An arginine on a strand stands out in this site on a nucleotidyltransferase domain-containing protein from Thermoprotei. Nearby, a helix displays a leucine and a phenylalanine among acidic residues.

Target sequence: MPLEIEIRERFRFYQLSWDEKDIVINRLGVELSRRNEILLAVIYGSFLREYPFRDIDVAVYIRGGIDPLDYKFDLDEALTDKLGYKVDTRILNYAPPWYIEKVLSEGRVILERIPLLLEKLLLKSIDEDRFLSPSTQYNLD

The starting design is a 64-residue minibinder: NLFKKLLLKYVKKKSSKYFKDVEKLIEEIDDDKELLEEVKEKYKDEDESFVDILPDLYYQAENQ

Modelled complex:
């Protein structure tokens, strides 16, 4: 009983119309805007597609001096509680360059406090990915 | 080291049922890159969120 229910709930998918998703995006934007330490927020992943989703993927870039993993735990819990959907946040400040590049090129900006911050971070991540970790994709050695 | 500390911290908070298994892997595997790949393989079909965050934890530990 508990295991079967737990497995079924872990694979639960949601299907929302675009109008319903717009409502969720607006609520997400309001909640994120209340946190002045968040300088950029980008929604990405399956939520932006026409297919069902399991959780809402949100990437954020925050002010320095904050423990990224502790902040993630707090933000995930707070947003999930407010929205009623599981929210999975990623703190871009310490994410790998290839992940930052993926998220910023594929995602939808919902908060940007500093003009051109997304573009600046995206360009930085492309340079760092090419410089720091090219071998994993090319098998050059 | 920092990667192993971050890994256990995440598991304790978000995936506590794996804590003992991950603790054992940490004891068995010294190299952080090897540990990362072993944890990814072990949990790839069980916890997508956990597997997805592993590169972030590893990258954070490498760049402090």
């Amino acid at each position: 009983m508990p295991l079967e229910i737990e497995i079924r709930e872990r694979f639960r998918f949601y299907q929302l119309s675009w109008d319903e998703k717009d409502i969720v995006i607006n609520r997400l934007g309001v909640e994120l805007s209340r946190r002045n330490e968040i300088l950029l927020a980008v929604i990405y992943g399956s939520f932006l597609r026409e297919y069902p989703f399991r959780d809402i993927d949100v990437a954020v870039y925050i002010r320095g001096g904050i423990d990224p993993l502790d902040y993630k735990f707090d933000l995930d819990e707070a947003l999930t509680d407010k929205l009623g959907y599981k929210v999975d946040t990623r703190i871009l400040n310490y994410a790998p360059p290839w992940y930052i590049e993926k998220v910023l090129s594929e995602g939808r900006v919902i908060l940007e406090r500093i003009p051109l911050l997304l573009e600046k971070l995206l360009l930085k991540s492309i340079d760092e990915d090419r410089f720091l970790s090219p071998s994993t994709q090319y098998n050059l050695d | 080291n920092l990667f192993k500390k971050l890994l256990l911290k995440y598991v304790k908070k978000k995936s506590s049922k794996y804590f003992k298994d991950v603790e054992k892997l940490i004891e068995e595997i010294d190299d952080d890159k090897e540990l990362l790949e072993e944890v990814k393989e072990k949990y790839k079909d069980e916890d997508e969120s956990f597997v997805d965050i592993l590169p972030d934890l590893y990258y954070q530990a490498e760049n402090q």

The binder's first helix faces the target's L69 and F73, while its fourth meets that arginine, R90, and the stretch from Y94 to P97. All structures and binding changes here come from a prediction model's assessment of each variant, not from measurement.

## Mutant 1

The binder's I53 rests against the target's K72 and R90. What does I53->F do?

Result: Computed binding goes up, and this becomes the current lead. The ring keeps both contacts and reaches the target's L69, probably filling more hydrophobic space.

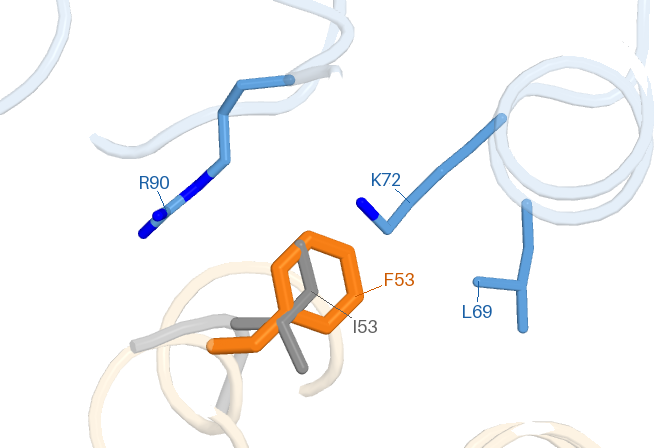
I53->F, with the old side chain gray, the new one orange, and target residues L69, K72 and R90 blue. Dashes in these pictures mark polar contacts in a single prediction; the text follows the consensus of the predictions, so the two can differ.

## Mutant 2

In the first helix, L6 touches the target's L69. How does L6->P fare?

Result: Predicted affinity decreases sharply. Proline hardly reaches L69, and the binder's Y10 loses it, perhaps because the helix is distorted.

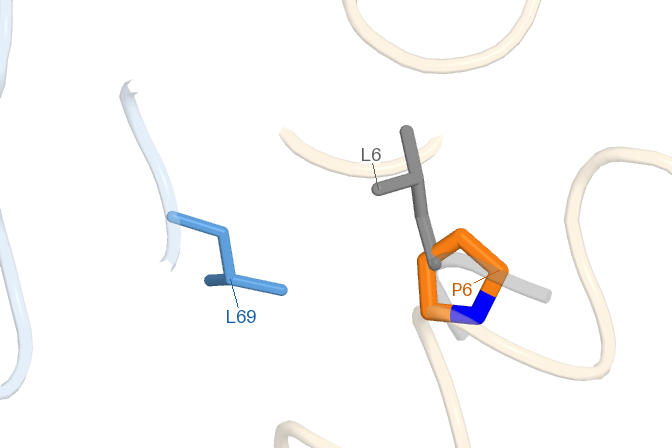
L6->P beside the target's L69.

## Mutant 3

What about S16->P, at a second-helix position with no lasting target contact?

Result: Computed binding is about the same, and the mutation is not kept. Proline makes no lasting contact either, which may explain the tolerance.

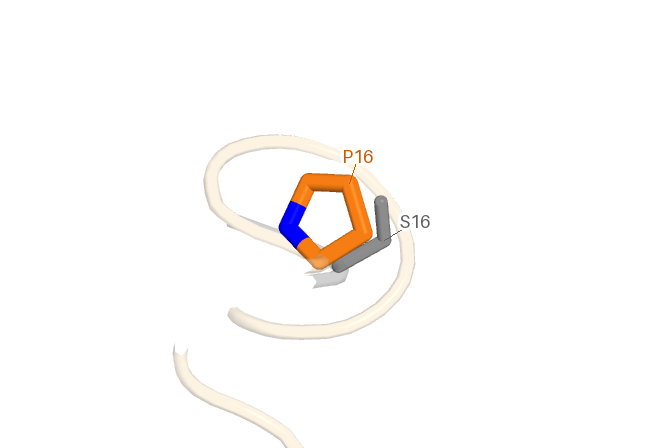
S16->P, with no target residue near enough to draw.

## Mutant 4

K14 lies against the target's F73 and forms a salt bridge with its D76. What follows from K14->H?

Result: Predicted affinity decreases. Histidine holds neither contact, probably because it is shorter and mostly uncharged.

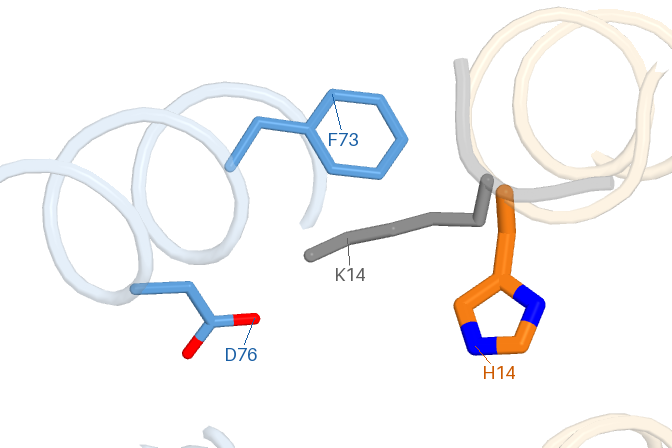
K14->H with the target's F73 and D76.

## Mutant 5

K13 touches the target's F73, while D56 pairs with its R90 and touches its A95. Where does K13->I/D56->Y take us?

Result: The pair is predicted to destabilize the complex greatly. The binder cannot be placed reliably, so contacts cannot tell us which mutation is responsible.

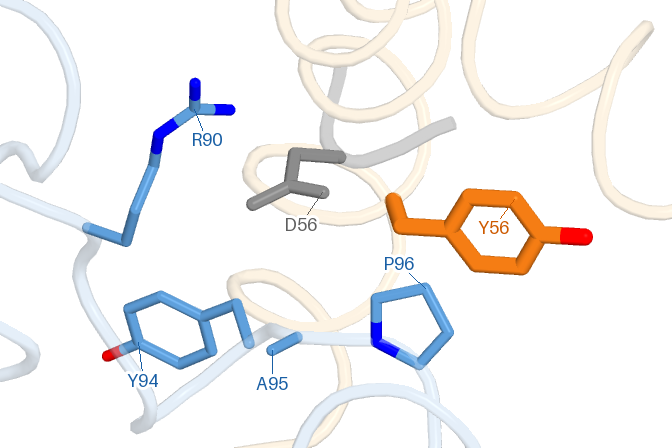
D56->Y with the target's R90, Y94, A95 and P96.

## Mutant 6

K9 bridges to the target's D70 and touches its L69 and F73; Q60 meets its P68 and Y94. What would you expect of K9->N/Q60->F?

Result: Computed binding goes far down, leaving no dependable pose. Losing lysine's charge may contribute, but that change is not isolated.

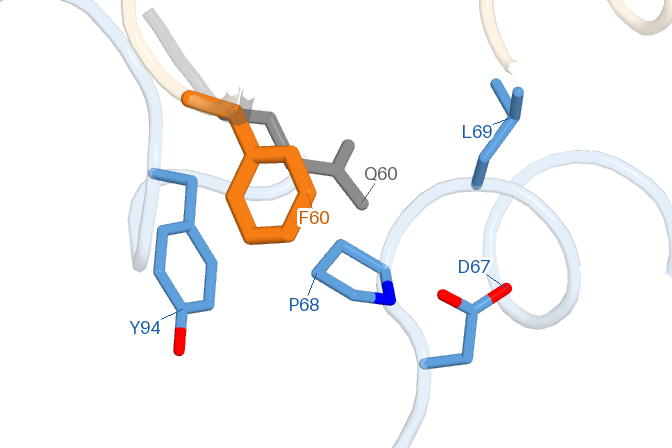
Q60->F, overlaid on the earlier pose, with the target's D67, P68, L69 and Y94.

## Mutant 7

Y59 lies along the target's Y94 through P97. What happens with K9->Q/Y59->K, which also changes the partner of the target's D70?

Result: A large decrease in predicted affinity follows, and the binder's placement is uncertain. The cost could lie in the salt bridge, the aromatic packing or both.

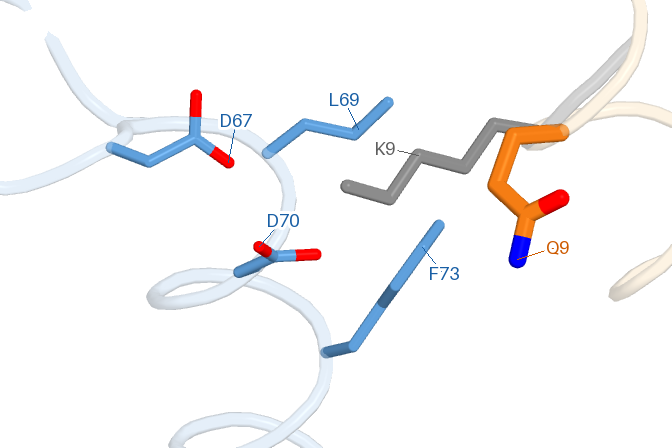
K9->Q, overlaid on the earlier pose, with the target's D67, L69, D70 and F73.

## Mutant 8

D56 pairs with the target's R90, and L57 touches its L69. How about D56->N/L57->A?

Result: Computed binding goes down steeply, without a trustworthy pose. A charge and some hydrophobic bulk disappear together, and either might matter.

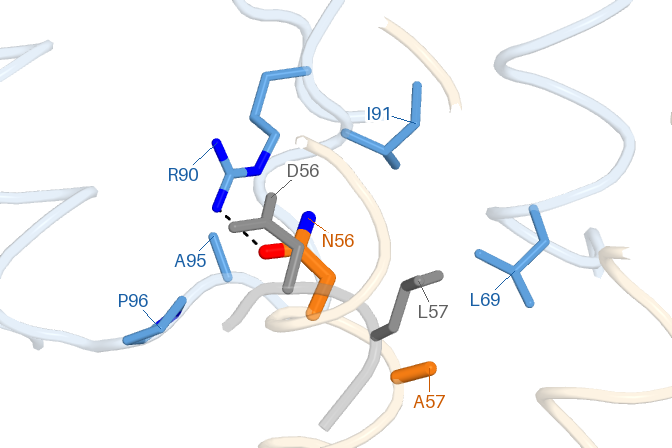
D56->N/L57->A with the target's L69, R90, I91, A95 and P96.

## Mutant 9

L57 meets the target's L69, and the terminal Q64 its Y94. What does L57->I/Q64->F bring?

Result: Predicted affinity decreases greatly. F64 touches the target's I66, D67, P68 and Y94, but I57 has no stable contact. Extra packing at the tip may be unable to replace leucine's fit against L69.

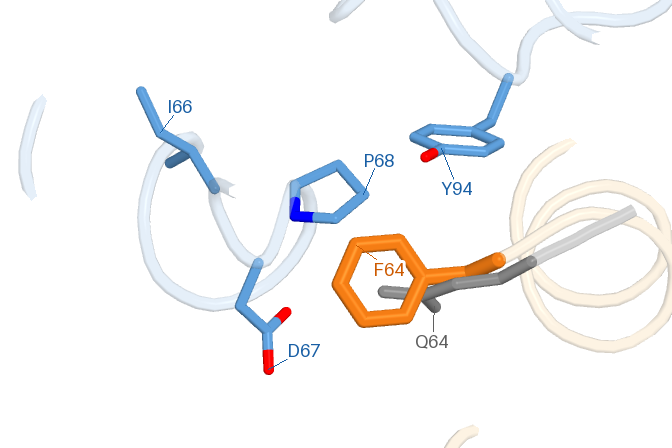
Q64->F with the target's I66, D67, P68 and Y94.

## Mutant 10

Return to K13, on the target's F73, and D56, on its R90 and A95. How does K13->R/D56->H compare?

Result: The pair is predicted to stabilize the complex, and both mutations join F53 in the current lead. R13 keeps F73 and adds a salt bridge to the target's E77. H56 hydrogen-bonds to R90 and packs against it and the target's P96 and Y99.

The binder's Q60 also trades the target's Y94 for hydrogen bonds to D67 and the L69 backbone, while the binder's D52 loses its backbone hydrogen bond to R90. The wider polar network plausibly helps, though neither mutation can be credited alone.

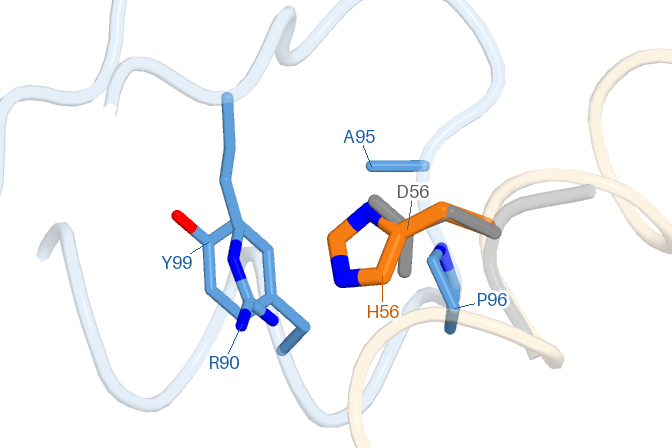
D56->H with the target's R90, A95, P96 and Y99.

## Mutant 11

F53 spans the target's L69, K72 and R90. What does F53->L do there?

Result: Computed binding goes far down. Leucine keeps K72 and R90 but misses L69, and the binder's Q60 loses both hydrogen bonds. As with isoleucine, hydrophobicity without the ring's reach seems insufficient.

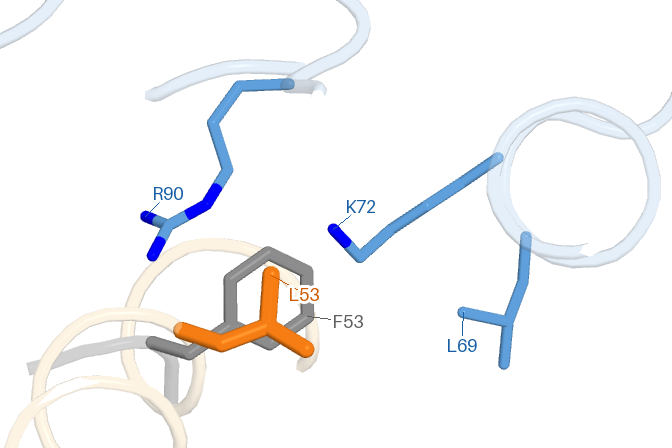
F53->L with the target's L69, K72 and R90.

## Mutant 12

Two of F53's target neighbours, K72 and R90, are positive. What of F53->E?

Result: Predicted affinity decreases steeply. Glutamate forms a salt bridge with R90, yet both it and the binder's L6 lose the target's L69. Charge pairing apparently cannot replace that packing.

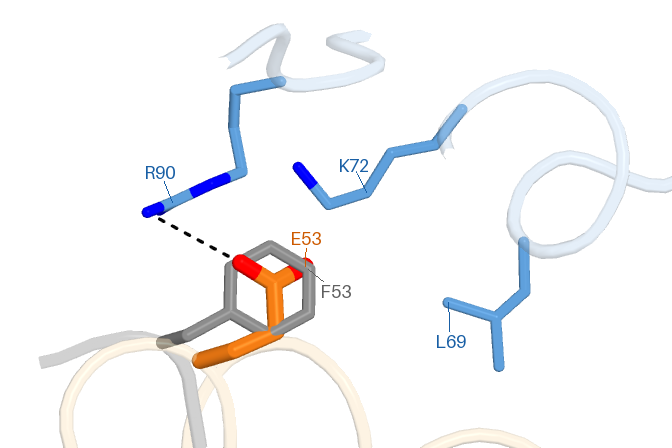
F53->E with the target's L69, K72 and R90.

## Mutant 13

Y10 touches the target's L69 and F73, and Q60 hydrogen-bonds to its D67 and L69 backbone. What is your guess for Y10->F/Q60->N?

Result: Strong destabilization is predicted, with no reliable pose. Asparagine may be too short for those bonds, or tyrosine's hydroxyl may matter.

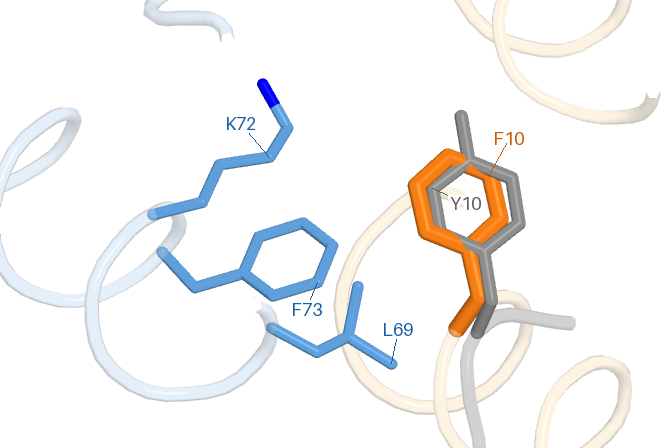
Y10->F with the target's L69, K72 and F73.

## Mutant 14

N63, late in the fourth helix, touches the target's Y94. What comes of N63->G?

Result: Computed binding holds roughly steady, and the current lead stays. Glycine only grazes Y94, suggesting that this contact contributes little.

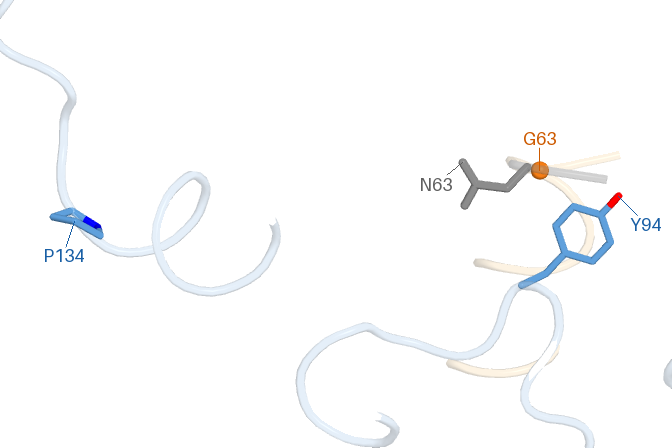
N63->G with the target's Y94 and P134.

## Mutant 15

K14 still meets the target's F73 and D76. How does a phenyl ring fare, in K14->F?

Result: Computed binding goes down. The ring keeps neither contact, and R13 loses its bridge to the target's E77. As with histidine, a long, positive side chain seems to be what is missing.

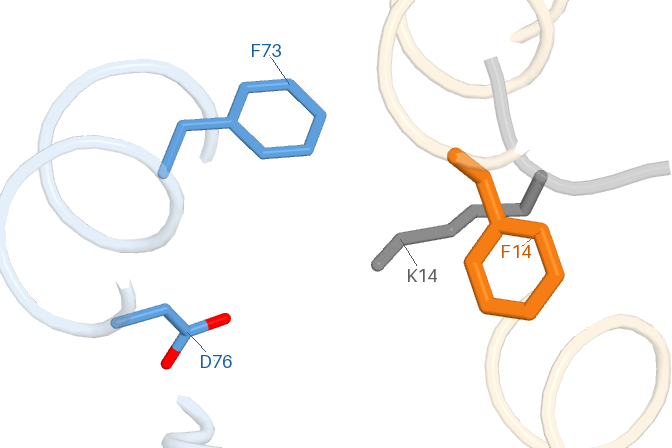
K14->F with the target's F73 and D76.

## Mutant 16

L57 rests on the target's L69, while Q64 hydrogen-bonds to its D67 and touches its Y94. What happens with L57->Q/Q64->E?

Result: Predicted affinity decreases sharply, and the pose is uncertain. Glutamine may suit L69 poorly, and glutamate may repel D67, but the effects cannot be separated.

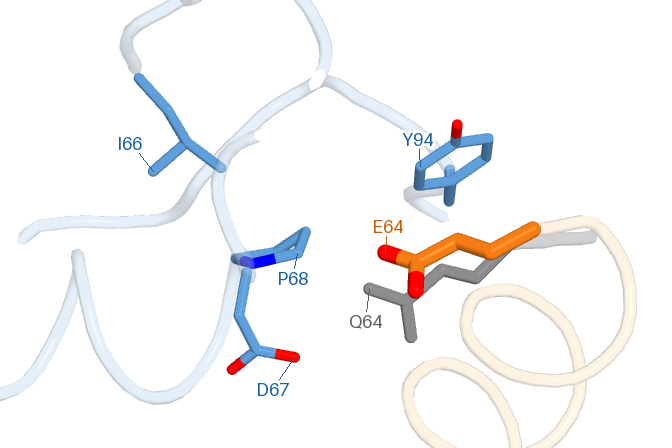
Q64->E, overlaid on the earlier pose, with the target's I66, D67, P68 and Y94.

## What the target wants

The best design is mutant 10, carrying K13->R/I53->F/D56->H, with a confidently modelled interface and far better predicted binding than the start.

Its sequence: NLFKKLLLKYVKRKSSKYFKDVEKLIEEIDDDKELLEEVKEKYKDEDESFVDFLPHLYYQAENQ

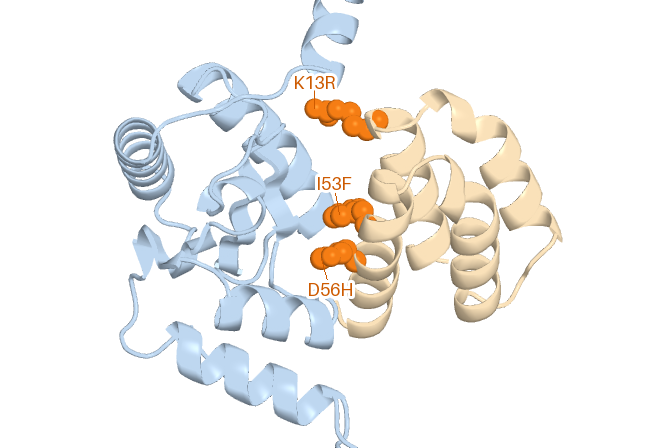
The final complex, with the target pale blue, the binder pale orange and the changed side chains as orange spheres.

The predictions favor hydrophobic cover for the target's L69, supplied by the binder's L6, Y10, F53 and L57. The clearest case is position 53, where phenylalanine outperforms isoleucine, leucine and glutamate.

Around the target's F73, they favor long, positive side chains at binder positions 9, 13 and 14, pairing with the target's D70, E77 and D76, respectively. On the binder's fourth helix, they favor H56 against the target's R90, aromatic Y59 along its prolines, and Q60 for hydrogen bonds. Of these six positions, only 14 is tested alone.

The predictions argue against proline at binder position 6, rings at 14 and, less certainly, replacing L57. Positions 16 and 63 appear more forgiving.